# Nanobody replacements against a Planctomycetota MPN domain

The target is an MPN domain-containing protein from Planctomycetota.

Target sequence: MLKLEIPNDIFADMLAQARAEAPIECCGILAGSGGRVEKLYKIANAESRNDHFMMEPEQQFAAVKDIRSASLDMLAIYHSHPETPARPSAEDIRLALTPGVVYLIVSLHGSNGGLAVKGFQIEDGNVTEVPVEVLQK

Starting nanobody, numbered sequentially rather than by an antibody scheme: QVQLVESGGGLVQAGDSLRLSCAASGRSFGTYSSGWFRQAPGKERERVASISYDGSITDYADSVKGRFTISRDNAKRTLYLQMNTLKPEDTAVYYCAAFGRSGDFYWGQGTQVTVSS

The predicted pose of the binder on its target:
């Protein structure tokens, strides 16, 4: 697994969502090609708790349809951890059914009160970290 | 891959009840969230109800709150929609959906519900 490349403006927009929706987990989809993200789909969390998320299904369906019509690949699924570190929970691991998709976690609970963003590949319950590179313009 | 087949649709009168079922085939039904959507002729498909993979979280469109109940039986790989106090405005094709955190989204072929006044 090579890496996930995220343009700086998309990365900043994803972080803004995570901060704005805290302490509720935010979520969404990153699409693109060749490991480089081209489009961000912010999706409402249908769950109003800070330790659980479920993508709002109308918005999830609309995103999947748009990705297909734009001839993009689904590169990453992201969600935030407003109060826990950037590592997948047992539930995140169990529910990760699609190989090849990066599971991106945006933590607002970094070591210095800052941000940590980490990507993971999860296959058959095995977690491997995937490098995440933020592209300068 | 998940295949979904709806059943239980039909013609009923306003005020009646109807129960829709959705049979799922394929592995891992218990790891997908599920929902019911509906589409009336000439209108966009809209969410009716959704339920998390373990059944712990449910949500409903405002138009059906208090009248419709979504439930699931993961051992039987089945999703249900109990529809009480049906109104003519509930007339639509009802679709079962399964969707995962991995972004995948699957539809059934639909079952017609018609509510006459």
């Amino acid at each position: 697994m090579l890496k996930l490349e995220i343009p700086n403006d998309i990365f900043a927009d994803m972080l803004a969502q995570a901060r704005a929706e805290a302490p509720i987990e935010c979520c969404g989809i990153l699409a693109g090609s060749g490991g480089r993200v081209e489009k961000l789909y912010k999706i409402a969390n249908a769950e109003s708790r800070n330790d659980h998320f479920m993508m709002e299904p109308e918005q999830q369906f609309a995103a999947v349809k748009d990705i297909r019509s734009a001839s993009l690949d689904m590169l990453a699924i992201y969600h935030s951890h407003p109060e826990t570190p950037a590592r997948p929970s047992a539930e995140d691991i169990r529910l990760a059914l699609t190989p090849g998709v990066v599971y991106l976690i945006v933590s607002l609970h970094g070591s210095n009160g800052g941000l940590a963003v980490k990507g993971f590949q999860i296959e058959d319950g095995n977690v491997t970290e995937v490098p995440v590179e933020v592209l300068q313009k | 891959q998940v295949q979904l087949v709806e059943s239980g649709g039909g013609l009923v009168q306003a005020g009646d009840s109807l129960r829709l079922s959705c049979a799922a085939s394929g592995r891992s039904f218990g790891t997908y969230s599920s929902g019911w959507f509906r589409q009336a002729p000439g209108k966009e498909r809209e969410r009716v109800a959704s339920i998390s993979y373990d059944g712990s979280i449910t949500d409903y469109a405002d138009s059906v709150k208090g009248r419709f109940t979504i439930s699931r039986d993961n051992a039987k790989r089945t999703l249900y929609l109990q529809m009480n106090t049906l109104k003519p405005e509930d007339t639509a094709v009802y679709y079962c959906a399964a969707f995962g955190r991995s972004g995948d989204f699957y539809w059934g072929q639909g079952t017609q519900v018609t509510v006459s006044s």

All structures and outcomes here come from computer prediction, and real binding may differ.

## T31D

T31D left predicted binding about the same, and the starting design remained the current lead. In the nanobody's CDR1 loop, Thr31 had rested against target Leu97. Aspartate reached Leu95 as well, but found no partner for its charge.

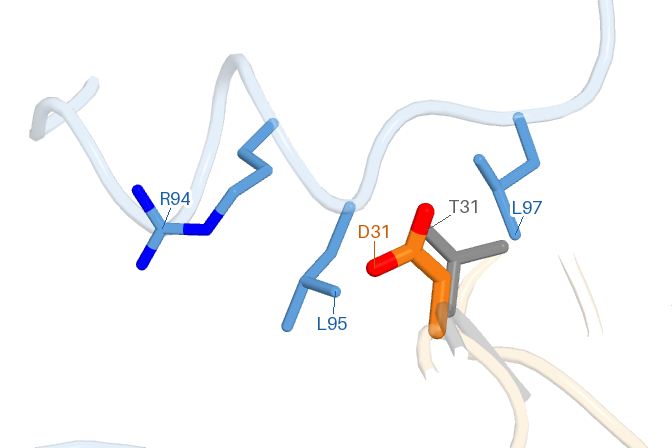
T31D near target Arg94, Leu95 and Leu97, with the old side chain gray, the new one orange and target residues blue. These views use one predicted model apiece and draw its polar contacts as dashes; some don't hold up in repeat predictions, and the text doesn't count them.

## Y53R + R101I

Y53R + R101I ranked lower. In CDR2, Arg53 traded tyrosine's hydrogen bond to target Glu91 for a salt bridge. In CDR3, Ile101 still lay against target Phe53 and Leu95, but lost arginine's salt bridges to Glu91 and Asp92 and its hydrogen bond to the Phe53 backbone. Those losses may have outweighed the new bridge.

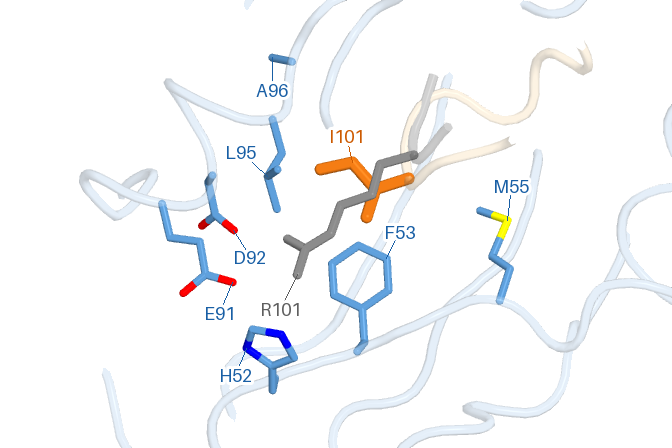
R101I among target Phe53, Glu91, Asp92 and Leu95.

## Y32L

With Y32L, predicted binding was stronger, and this candidate became the current lead. Tyr32 in CDR1 had touched target Leu97, whereas the smaller leucine made no lasting contact. The contacts do not explain the gain.

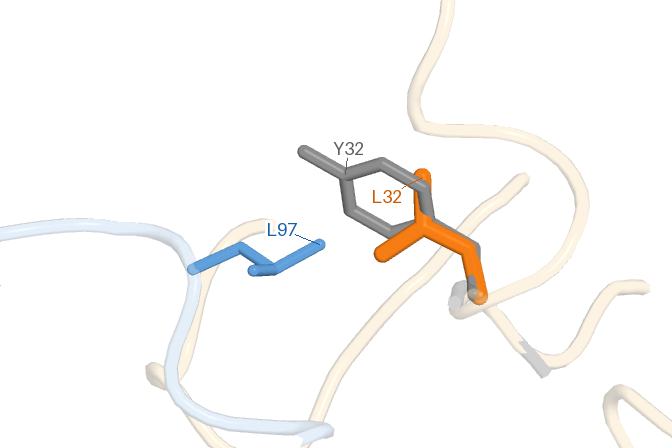
Y32L beside target Leu97.

## I51L

I51L made no real difference to the ranking and was not kept. Ile51 in CDR2 only grazed target Met54, and leucine had no consistent partner, suggesting a position that contributed little directly.

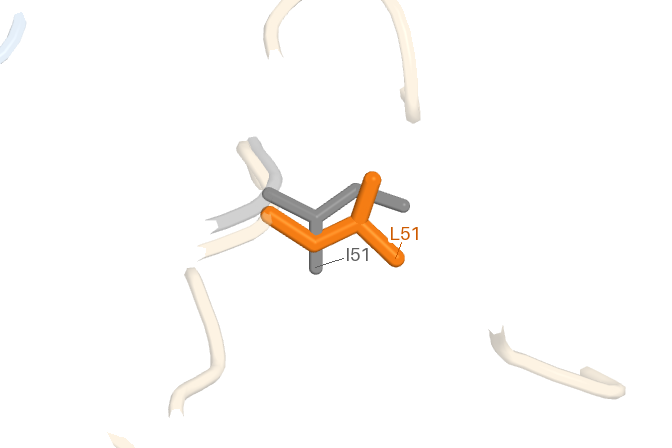
I51L, with no target residue close enough to draw.

## F99I + R101Y + F105L

The CDR3 candidate F99I + R101Y + F105L finished level with the current lead, which stayed in place. The nanobody shifted: position 99 left target Met54 and Pro57 for Gln60, Phe61 and Val64, while Leu105 lay along the same helix at Phe61, Val64 and Arg68. Tyr101 lacked arginine's salt bridges but hydrogen-bonded to target Asp92, perhaps a partial substitute.

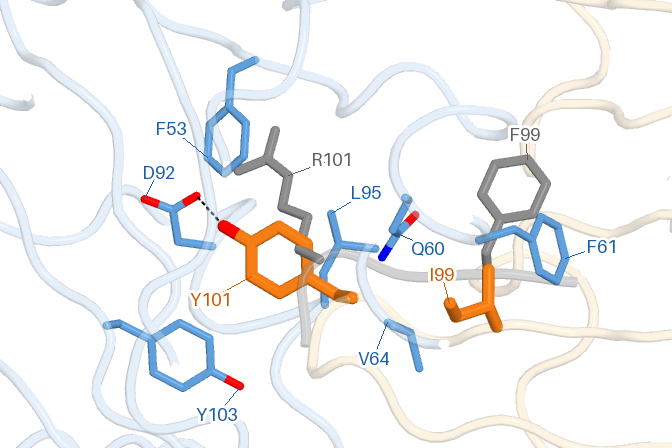
R101Y and F99I with target Phe53, Gln60, Phe61, Val64, Asp92 and Leu95.

## Y53H + G100R

Y53H + G100R came out far behind in the prediction. The shorter His53 gave up tyrosine's hydrogen bond to target Glu91 and its packing against His52 and Leu95. In CDR3, Arg100 preserved glycine's backbone hydrogen bond to target Gln60 and added contacts with Leu97 and Thr98. Either the lost tyrosine or the new bulk could have been responsible.

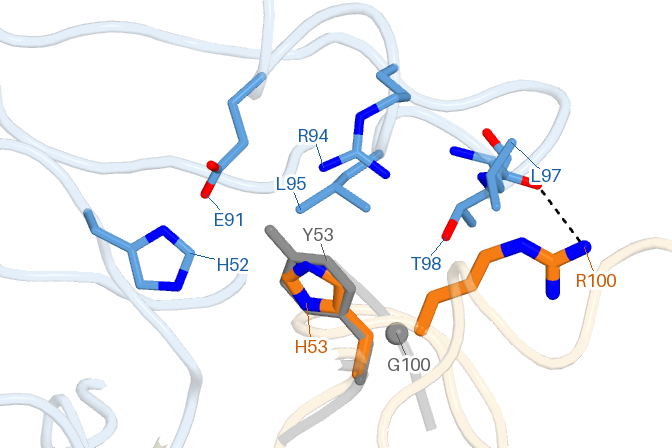
G100R and Y53H near target His52, Glu91, Leu95, Leu97 and Thr98.

## R101L

Predicted binding was much weaker with R101L, and the model could not place the nanobody reliably. Arginine had suited this site in two ways, laying its carbon chain against target Phe53 and Leu95 while its charged tip paired with Glu91 and Asp92. Leucine offers only the greasy part, which apparently was not enough.

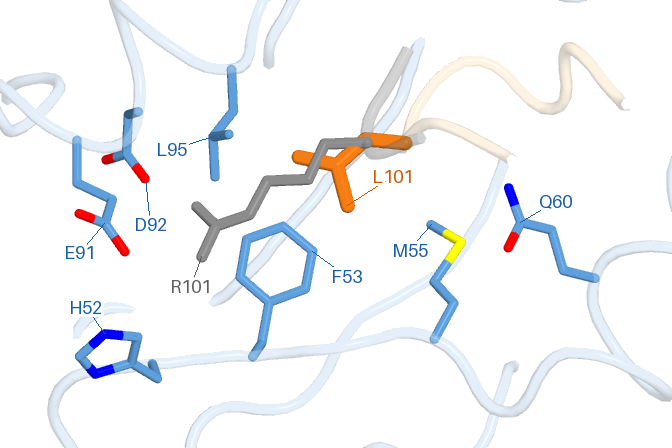
R101L amid target Phe53, Glu91, Asp92 and Leu95.

## S52R + Y53R + T58S

S52R + Y53R + T58S, all in CDR2, ranked below the current lead. Arg52 reached further than serine, hydrogen-bonding to the backbone of target Ala46 and packing against Glu47 and Met54. Arg53, however, lost tyrosine's contacts and sat near target Arg94, where repulsion may have hurt. Position 58 had no stable contact before or after.

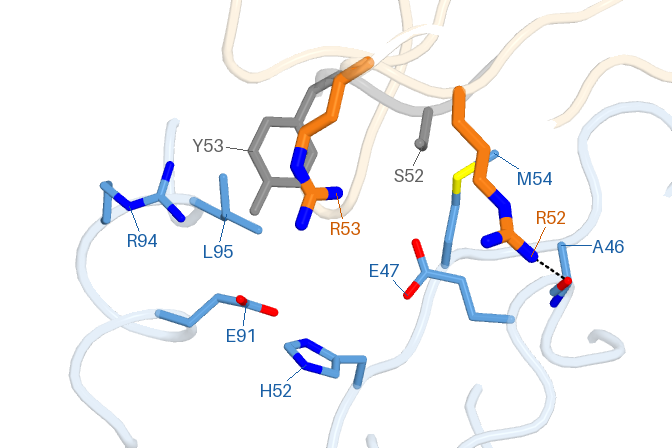
Y53R and S52R with target Ala46, Glu47, Met54, Glu91 and Arg94.

## R101Y + D104T

R101Y + D104T weakened predicted binding. Tyr101 nestled against target Phe53, Leu95 and Tyr103, this time with no hydrogen bond to Asp92. Nearby in CDR3, Thr104 lost aspartate's faint contact with target Gln60 and Thr98. The missing polar bonds at 101 seem the likelier cause, though the pair was not separated.

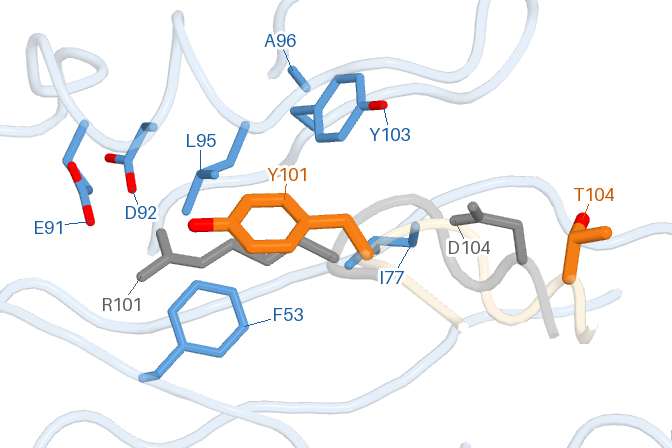
R101Y and D104T near target Phe53, Glu91, Asp92, Leu95 and Tyr103.

## G103L

G103L fell behind in the prediction. Gly103 in CDR3 had skimmed target Met55, Gln60, Val64, Met74 and Ile77. Leucine packed against Val64 and Met74, but the nanobody's framework lost contacts with target Glu58. The loop may need glycine's small size or flexibility here.

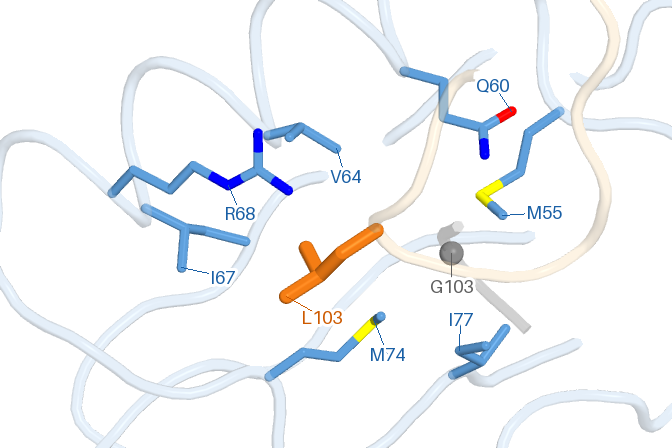
G103L facing target Met55, Gln60, Val64, Met74 and Ile77.

## S50V + I57M

S50V + I57M came out ahead in the prediction, and both CDR2 replacements joined Y32L in the current lead. Val50, like serine, only brushed target Met54 and Pro57. The long, flexible Met57 extended isoleucine's contact with target Glu47 to Ala46 and Met54. Broader packing plausibly helped, although neither replacement was tried alone.

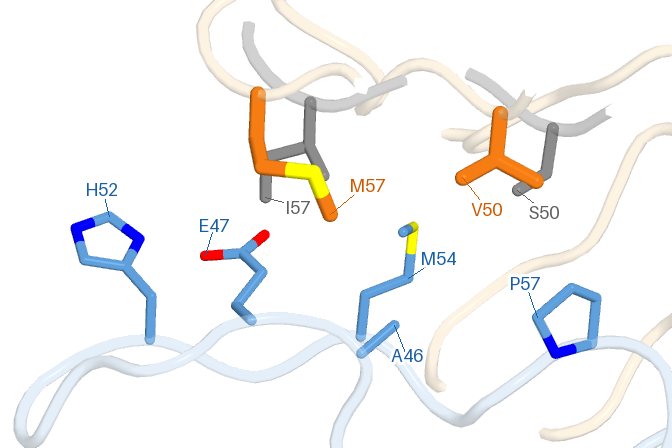
I57M and S50V beside target Ala46, Glu47, Met54 and Pro57.

## Y53S + S102Y

Y53S + S102Y ranked far lower and yielded no dependable binding geometry. Tyr53 had contacted target Glu91 and Leu95. Ser102 in CDR3 had hydrogen-bonded to target Tyr103 and the backbone of Leu95, Leu97 and Thr98. A bulky ring probably fits that network poorly, but shrinking position 53 may also have mattered.

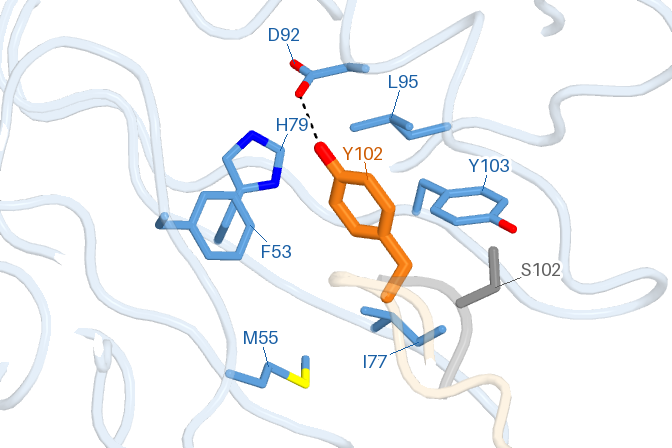
S102Y among target Phe53, Met55, Ile77, Leu95 and Tyr103.

## F99I + F105E

F99I + F105E roughly tied with the current lead and was set aside. The nanobody shifted, bringing Ile99 onto target Gln60, Phe61 and Val64. Glu105 exchanged phenylalanine's packing on target Pro57, Gln60 and Phe61 for contact with Val64 and a salt bridge to Arg68. Gains and losses appeared to balance.

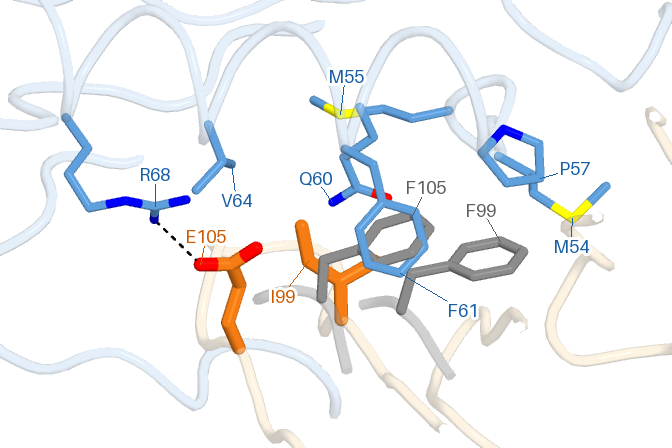
F99I and F105E along target Pro57, Gln60, Phe61, Val64 and Arg68.

## Y53K + G100E + G103P

For Y53K + G100E + G103P, predicted binding was far weaker, with no trustworthy placement to inspect. The candidate removed the tyrosine bonded to target Glu91 and both CDR3 glycines near target Gln60. Glycine permits backbone shapes that other residues, especially proline, resist, so loop distortion is one possible cause.

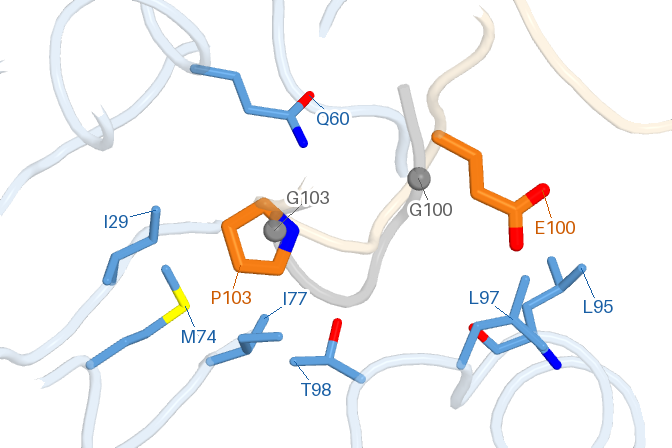
G103P and G100E near target Gln60, Met74, Ile77, Leu97 and Thr98.

## F99P + D104E

F99P + D104E ranked well below the current lead, and its position on the target was uncertain. Phe99 had covered target Met54 and Pro57, while the backbone of Asp104 had hydrogen-bonded to target Gln60. Proline may have bent CDR3 unfavorably, though the longer glutamate cannot be excluded.

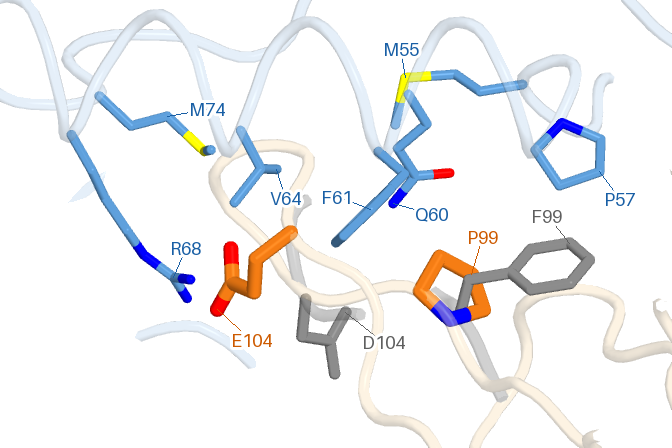
F99P and D104E laid onto the earlier design's pose, near target Pro57, Gln60, Phe61 and Val64.

## F105E

F105E alone made predicted binding much weaker, leaving no convincing arrangement of the complex. It replaced the ring that had rested on target Pro57, Gln60 and Phe61 with a charge. Since it had been tolerated alongside F99I, glutamate probably needed Ile99 and the accompanying shift to pair with target Arg68.

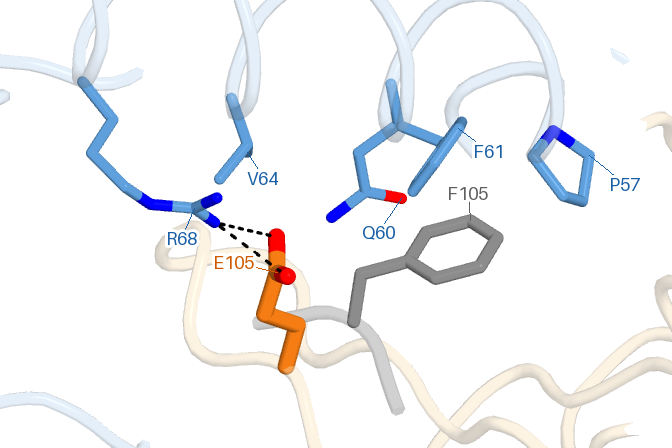
F105E beside target Pro57, Gln60, Phe61, Val64 and Arg68.

## T31D + F99I + F105E

T31D + F99I + F105E came out far ahead in the prediction and became the current lead. The nanobody shifted again, with Ile99 on target Gln60, Phe61 and Val64, and Glu105 bridging to Arg68. Asp31 kept threonine's contact with target Leu95, left Leu97 and formed a salt bridge to Arg94.

Only T31D separated this candidate from the level F99I + F105E, so it made the difference in this setting. It had done little in the starting design, which suggests that the shift brought Arg94 within reach.

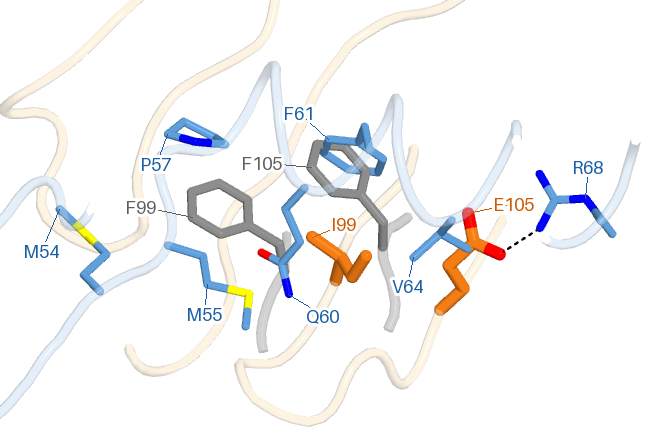
F99I and F105E with target Met54, Pro57, Gln60, Phe61, Val64 and Arg68.

## The final design

The best design carried T31D + Y32L + S50V + I57M + F99I + F105E. It ranked far above the start, with a confidently modelled interface.

Final sequence: QVQLVESGGGLVQAGDSLRLSCAASGRSFGDLSSGWFRQAPGKERERVAVISYDGSMTDYADSVKGRFTISRDNAKRTLYLQMNTLKPEDTAVYYCAAIGRSGDEYWGQGTQVTVSS

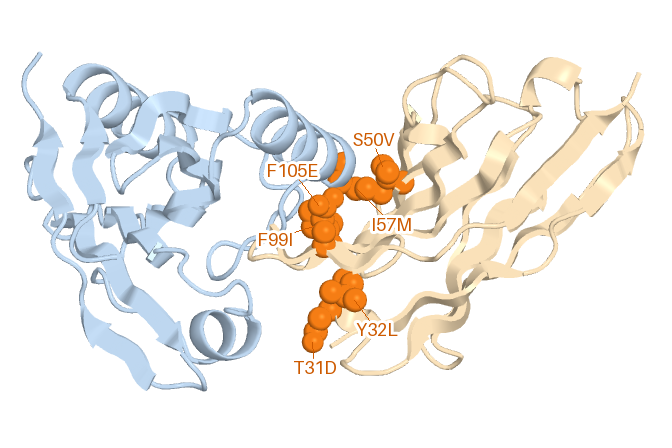
The final complex, with the target pale blue, the nanobody pale orange and side chains that differ from the start as orange spheres.

## What this target wants

The predictions favor a CDR3 anchored by arginine at 101, packed against target Phe53 and Leu95 and paired with Asp92. Beside it, a small polar serine at 102 supplies hydrogen bonds to the target's Leu95 to Thr98 stretch, and glycines at 100 and 103 appear to let the loop fit.

They also favor isoleucine at 99 against target Phe61 and Val64, combined with acidic side chains at 31 and 105 for target Arg94 and Arg68. Leucine is preferred to tyrosine at 32. In CDR2, valine at 50 and methionine at 57 provide hydrophobic packing around target Pro57 and Ala46, respectively. Tyrosine at 53, which ended up against target Glu47 and Met54, looks worth keeping: every candidate that replaced it ranked lower, though each carried other changes.

The predictions argue against a purely hydrophobic residue at 101, bulk at 103 and glutamate at 105 while 99 is still phenylalanine. Less certainly, since these came with other replacements, they also discourage large residues at 100 or 102 and proline within CDR3.